The binder covered a patch of the immunity protein YxxD, from Bacillota, where aromatic and aliphatic side chains from helices and strands lay among acidic loops, next to the acidic tail of the chain. The binder was a nanobody of 126 residues, numbered here sequentially, as is the target. All structures and binding effects were predicted by computation, and none was measured.

Target sequence: MSYNFIKSNKENDFYPVNQSEIEEVEKNLNLKLPSELVNFYLEVGYGFIKGSEFNTNRILDPYSVRDFRLRINDFEFYPDIEIYDEFENDKLIFFEGSESALMSIELNDNNKNPIYYYDIQIATSLTEFLRKIEENDQYYLDLLDDE

Starting nanobody: QVQLVESGGGLVQAGDSLRLSCAASGRHFSLYTIGWFRQALGKEREFVAVISGIGDTTYYTDSVKGRFTISRDNAKNTVYLQMNSLKPEDTAVYYCARPKLFYVLSPSDEEKYDYWGQGTQVTVSS

Here is the predicted structure of the unmutated complex.
Amino acid sequence: MSYNFIKSNKENDFYPVNQSEIEEVEKNLNLKLPSELVNFYLEVGYGFIKGSEFNTNRILDPYSVRDFRLRINDFEFYPDIEIYDEFENDKLIFFEGSESALMSIELNDNNKNPIYYYDIQIATSLTEFLRKIEENDQYYLDLLDDE
Amino acid sequence: QVQLVESGGGLVQAGDSLRLSCAASGRHFSLYTIGWFRQALGKEREFVAVISGIGDTTYYTDSVKGRFTISRDNAKNTVYLQMNSLKPEDTAVYYCARPKLFYVLSPSDEEKYDYWGQGTQVTVSS
Repeated sequence: MSYNFIKSNKENDFYPVNQSEIEEVEKNLNLKLPSELVNFYLEVGYGFIKGSEFNTNRILDPYSVRDFRLRINDFEFYPDIEIYDEFENDKLIFFEGSESALMSIELNDNNKNPIYYYDIQIATSLTEFLRKIEENDQYYLDLLDDE
Repeated sequence: QVQLVESGGGLVQAGDSLRLSCAASGRHFSLYTIGWFRQALGKEREFVAVISGIGDTTYYTDSVKGRFTISRDNAKNTVYLQMNSLKPEDTAVYYCARPKLFYVLSPSDEEKYDYWGQGTQVTVSS
């Protein structure tokens, strides 16, 4: 399994996702979810990756991914959510590192979907991102201030 | 290295204007939130104003609202604080600050800021 490295860590807290939930969200959004994200949902699910006390490291469930993109439910009155508007054209918000750091996955038909914080690529694939988060859930901060 | 350098402080009379500058180093300046704080002698540092990088959202503490304007020039990697109708109670050392992340929730909390300039003194005589 390509995600066993993170699924098998008992400190992580994951909940199952079934195919019908993914299909419902794809219909609601009129788009296909990135293949790496779909594979993660079906193999592992959604939930939380254990890390530092300052980070949530939450992989959003499919309905929360939908609700963020549609600006509904928990995200209807989310503070300053419009700062993400220009970064969702070709990307899908799917991950919360901390209260102020939401990450996106590129919407494309490829087998590898790069991961972004705003317009900064922080990983070349979901697998790479998850390995990096597991090692250091603040790794991407160094990428923002490249010397 | 991230560096922030304030300038534009000085001695002025009540009612005058000053413009402070915060010159920042580093990549992606246009995306970062930049905040202004101030510290009067014998007092704790307090929030003054903030500008987000994305969306150009601004917030001000109540005592300066309508008198101070924060703005940015991304071509010069500089944030400005235009201070009009200055009062003696505006006397303080003014600091600009930047978080490690581009955006922060509750940007009036100084604990959200990781990089600070050395400050510039503003003195307003009556």

Each mutant was built on, and compared with, the best design so far, called the reference.

With K100R, affinity was predicted to increase. Lys100, in the binder's CDR3, had simply rested against the target's Leu141. Arginine kept that contact, hydrogen-bonded to the Leu141 backbone and formed salt bridges with the target's Asp142 and Asp145. Its broad guanidinium group can engage several acceptors at once, which probably outweighed the loss of the binder's Arg98 bridge to Asp145. This mutant became the reference.

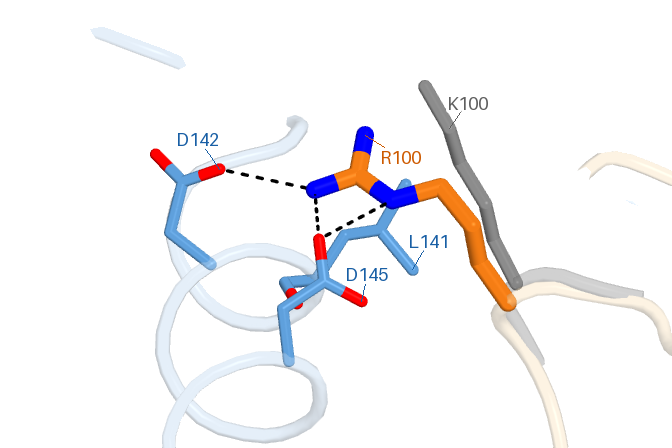
K100R beside the target's Leu141, Asp142 and Asp145, with the old side chain in gray, the new one in orange and target residues in blue. Only one of the repeated predictions is pictured each time, with dashes for its possible hydrogen bonds; only those that persist from model to model count as bonds in the text.

After V104L and Y115E, the binder showed a large predicted loss in affinity. In CDR3, Val104 had only grazed the target's Glu99, while Tyr115 had hydrogen-bonded to its Asp145. The mutant could not be placed reliably on the target. A glutamate near Asp145 might be repelled, though the two mutations were not separated.

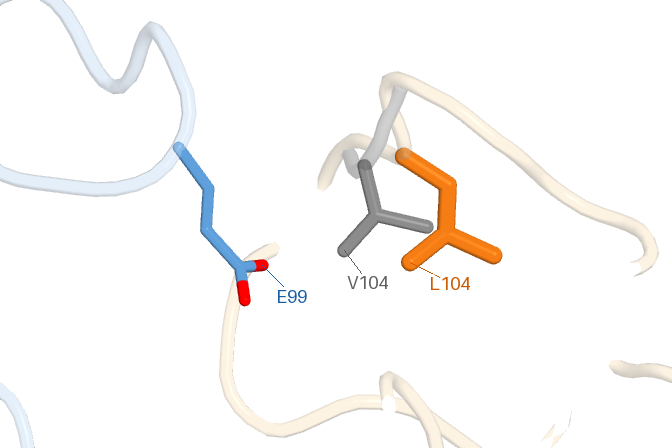
V104L near the target's Glu99, with the mutant overlaid on the earlier pose.

With the reference as baseline, R27Y and L31Y together raised predicted affinity. In CDR1, Tyr27 stayed against the target's Glu147 but gave up the arginine's salt bridge. Leu31 had scarcely reached the target's Phe87, Tyr118 and Asp119, whereas Tyr31 lay against them all and hydrogen-bonded to Asp119. A ring tipped with a hydroxyl seemed well suited to this aromatic and acidic spot. Both mutations were carried forward.

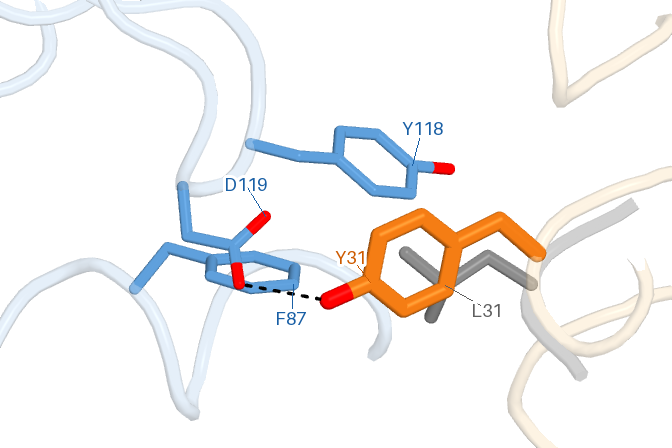
L31Y with the target's Phe87, Tyr118 and Asp119.

The mutant combining Y27R and Y31N was classed as affinity-reducing in the prediction. The binder's Arg27 still touched the target's Glu147, but Asn31 only brushed its Asp119, losing the hydrogen bond and the contacts with Phe87 and Tyr118. Asparagine was probably too short to replace the ring. The reference was kept.

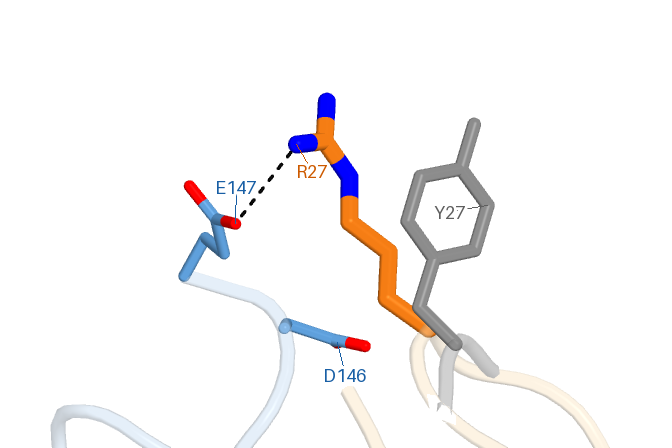
Y27R near the target's Asp146 and Glu147.

With I54R and L105M, affinity was expected to stay about the same. In CDR2, Ile54 had nestled against the target's Ile83, Phe87 and Tyr118; arginine instead made a salt bridge with its Glu86. In CDR3, Met105 kept the leucine's contact with the target's Glu99 but lost Pro79 and a backbone hydrogen bond to Ser100. Gains and losses may have cancelled, and neither mutation was adopted.

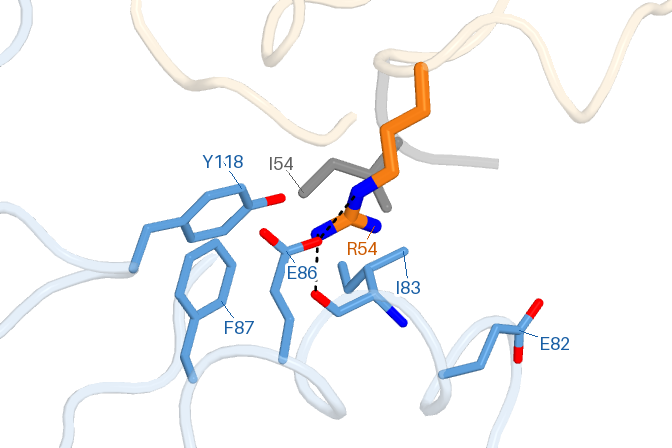
I54R among the target's Ile83, Glu86, Phe87 and Tyr118.

After Y31V, predicted affinity fell far below that of the reference, and no dependable binding arrangement emerged. Valine is short and has no hydroxyl, so it presumably could neither span the target's Phe87 and Tyr118 nor bond to its Asp119. Made alone, this mutation showed how much the model relied on the binder's Tyr31.

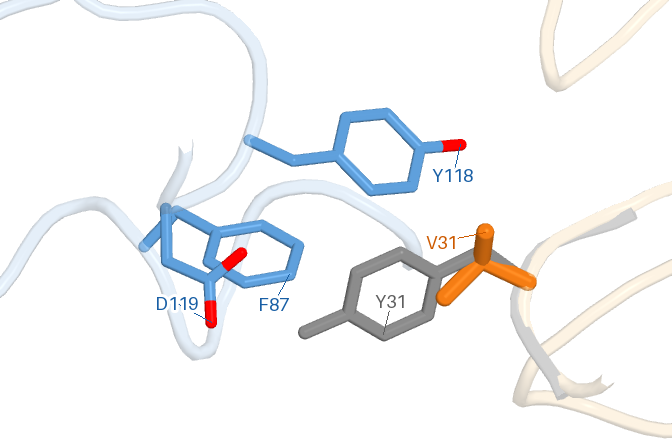
Y31V overlaid on the earlier pose, beside the target's Phe87, Tyr118 and Asp119.

Against the reference, Y31L and R100K sharply lowered predicted affinity. The binder's Leu31 only skimmed the target's Asp119 and Ile120, and its Lys100 lay loosely by the target's Leu141 and Leu144, with no bridge to Asp142. Both were returns to starting residues, and hydrophobic bulk and positive charge alone seemed poor substitutes for tyrosine and arginine.

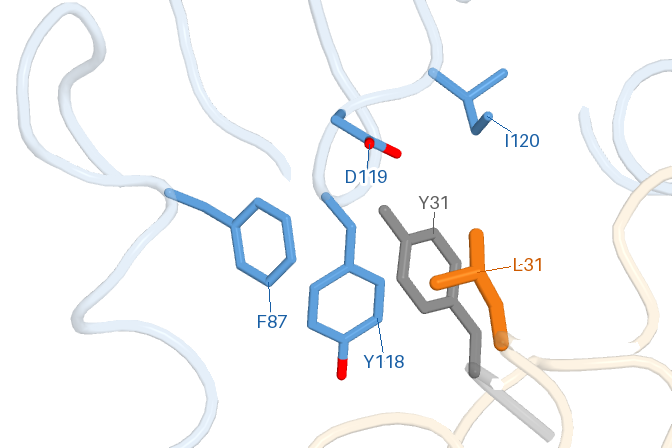
Y31L with the target's Phe87, Tyr118, Asp119 and Ile120.

The H28Q mutant was predicted to be affinity-reducing. In CDR1, histidine and glutamine both leaned on the target's Ile120, so the contacts did not explain the loss. A flat ring may simply cover that side chain better than a flexible amide does.

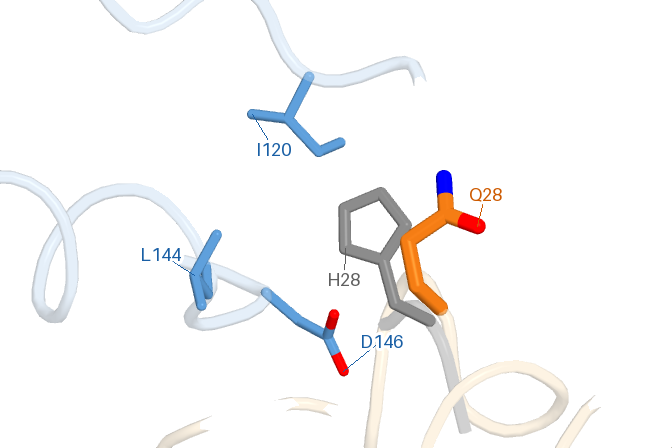
H28Q near the target's Ile120, Leu144 and Asp146.

With Y27F and L101K, affinity was predicted to drop steeply, and the complex could not be modelled with confidence. The binder's Tyr27 had touched the target's Glu147, while Leu101, in CDR3, had sat among the target's Ala101, Tyr117 and Leu141. Burying a lysine's charge in such nonpolar surroundings is costly and seemed the likelier cause, though it was not tested alone.

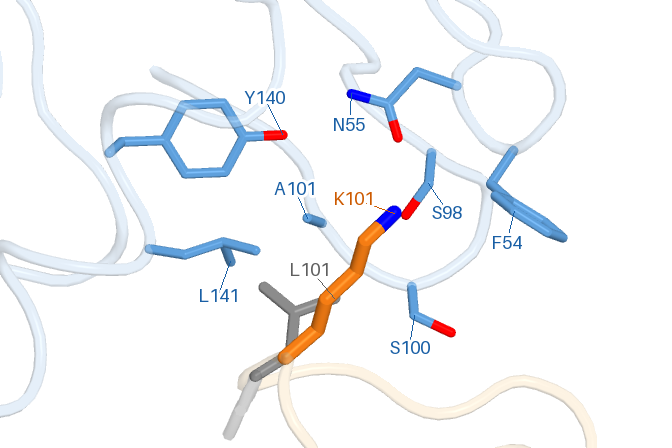
L101K overlaid on the earlier pose, near the target's Ser100, Ala101, Tyr140 and Leu141.

After Y32L, the binder suffered a large loss in computed affinity and had no trustworthy placement. Tyr32, in CDR1, had hydrogen-bonded to the target's Asp145. Leucine cannot make that bond, and losing the ring may also have unsettled the binder's loops.

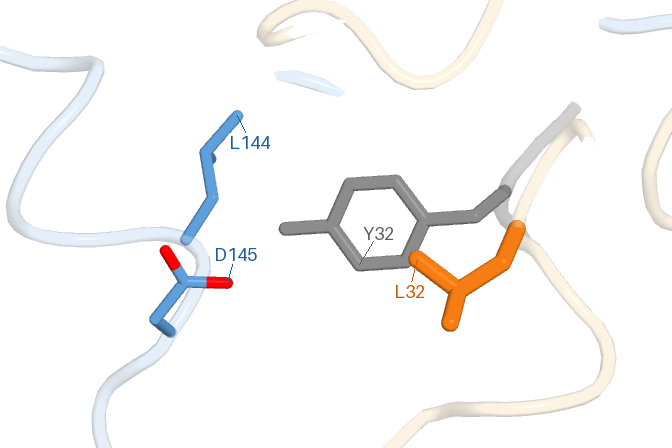
Y32L overlaid on the earlier pose, beside the target's Leu144 and Asp145.

Relative to the reference, R100I and F102V greatly lowered predicted affinity, again leaving the pose uncertain. Isoleucine could not reproduce the salt bridge from the binder's Arg100 to the target's Asp142. Valine offered far less surface than the binder's Phe102, which had fitted among the target's Tyr117, Tyr118, Ile120 and Leu144. Either mutation could have been responsible.

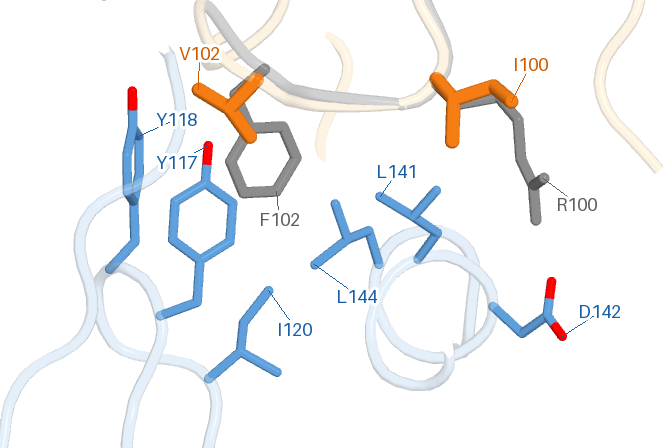
F102V and R100I overlaid on the earlier pose, with the target's Tyr117, Tyr118, Ile120, Leu141, Asp142 and Leu144.

The L101T mutant came out as affinity-neutral in the prediction. Threonine traded the leucine's close fit for light contacts with the target's Ser100, Tyr117 and Leu141. Filling this space tightly was apparently unnecessary, at least for a small, uncharged side chain. The reference kept Leu101.

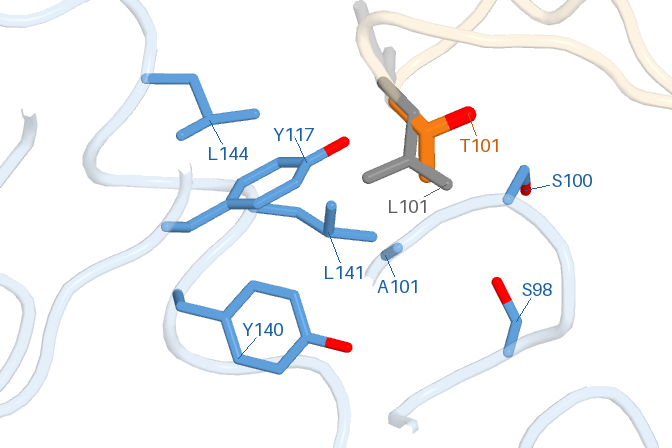
L101T among the target's Ser100, Ala101, Tyr117 and Leu141.

With I54L and Y103L, affinity was expected to decrease greatly, and no reliable complex was found. The binder's Ile54 had met the target's Ile83, Phe87 and Tyr118. Its Tyr103, in CDR3, had lain against the target's Asp80, Ile83 and Ser100 and hydrogen-bonded to Asp80. Leucine preserved the hydrophobic character of position 54, but removed both ring and hydroxyl at 103, arguably the greater disturbance.

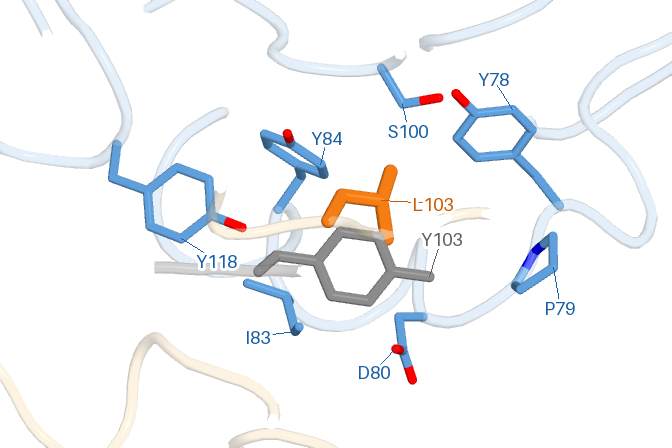
Y103L with the target's Asp80, Ile83 and Ser100.

After Y27R alone, the binder showed a predicted gain in affinity. Its Tyr27 had touched only the target's Glu147, whereas arginine reached Asp146 too. No salt bridge appeared, but a positive charge plausibly suited the acidic tail. This mutant became the reference. Because it restored the starting residue, it also pointed to L31Y as the source of the earlier paired gain, and to Y31N as the source of the loss that followed.

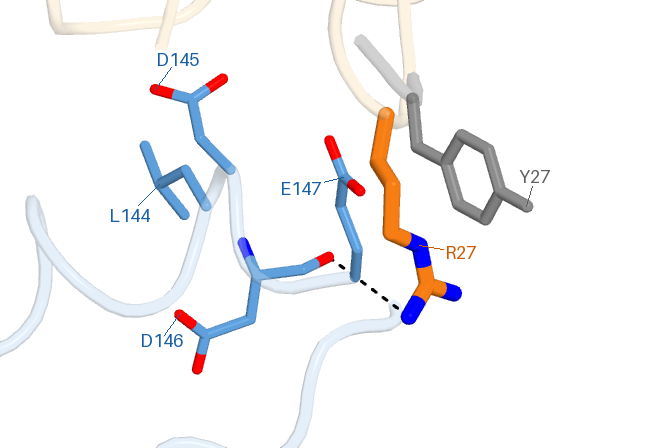
Y27R along the target's Leu144, Asp145, Asp146 and Glu147.

With the new reference as baseline, R98K and Y103E lowered predicted affinity. In CDR3, Lys98 preserved the salt bridge to the target's Asp145. Glu103, however, abandoned the target's Asp80, Ile83 and Ser100 and hydrogen-bonded to its Tyr84, Tyr117 and Tyr118, while the binder's Leu105 lost its hold on the target's Pro79 and Ser100. Repulsion from Asp80 may have shifted the loop, although a cost from R98K could not be excluded.

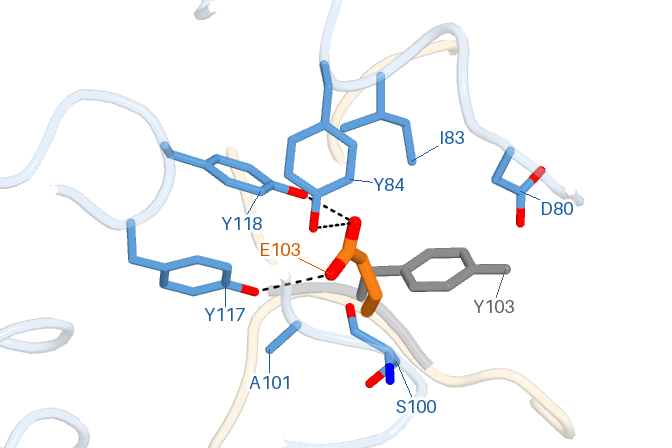
Y103E among the target's Asp80, Ile83, Tyr84, Tyr117 and Tyr118.

The mutant carrying only I54L was predicted to be affinity-neutral and was not adopted. Leucine let go of the target's Ile83, Phe87 and Tyr118 and merely brushed Glu86. Contacts also shifted elsewhere: the binder's Arg100 gained a bridge to the target's Asp145 as its Tyr32 lost a hydrogen bond there. This tolerance suggested that Y103L had driven the earlier paired loss.

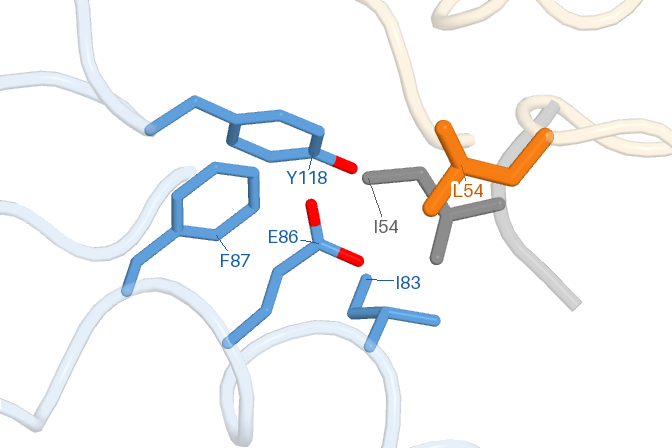
I54L near the target's Ile83, Glu86, Phe87 and Tyr118.

The best design overall was the reference established by Y27R, which differed from the start only by L31Y and K100R. It was predicted to bind far better than the starting nanobody, with moderate confidence in the modelled interface.

Final nanobody: QVQLVESGGGLVQAGDSLRLSCAASGRHFSYYTIGWFRQALGKEREFVAVISGIGDTTYYTDSVKGRFTISRDNAKNTVYLQMNSLKPEDTAVYYCARPRLFYVLSPSDEEKYDYWGQGTQVTVSS

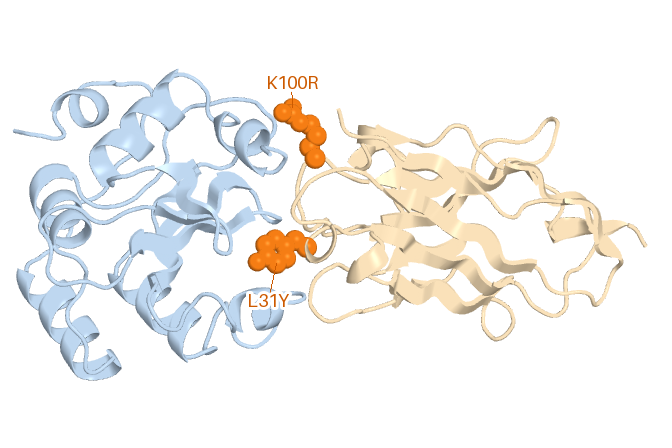
The final complex, with the target in pale blue, the binder in pale orange and the side chains that differ from the start as orange spheres.

For this target, the predictions favored aromatic rings on the nonpolar surface and hydrogen-bond donors or positive charges facing the acids. The clearest preferences were for the binder's Tyr31, spanning the target's Phe87, Tyr118 and Asp119; its Arg100, by the target's Leu141 and Asp142; and its Tyr32, by the target's Asp145. Arginine did better than tyrosine at binder position 27, and histidine better than glutamine at 28. The binder's Phe102 and Tyr103 also appeared to carry the interface, though they were changed only in pairs, and its position 98 kept a salt bridge with either arginine or lysine. Positions 54 and 101 were more forgiving. The predictions argued against shrinking the interface aromatics and, less directly, against a buried charge at binder position 101 or acidic side chains at 103 and 115, where they would face the target's own carboxylates.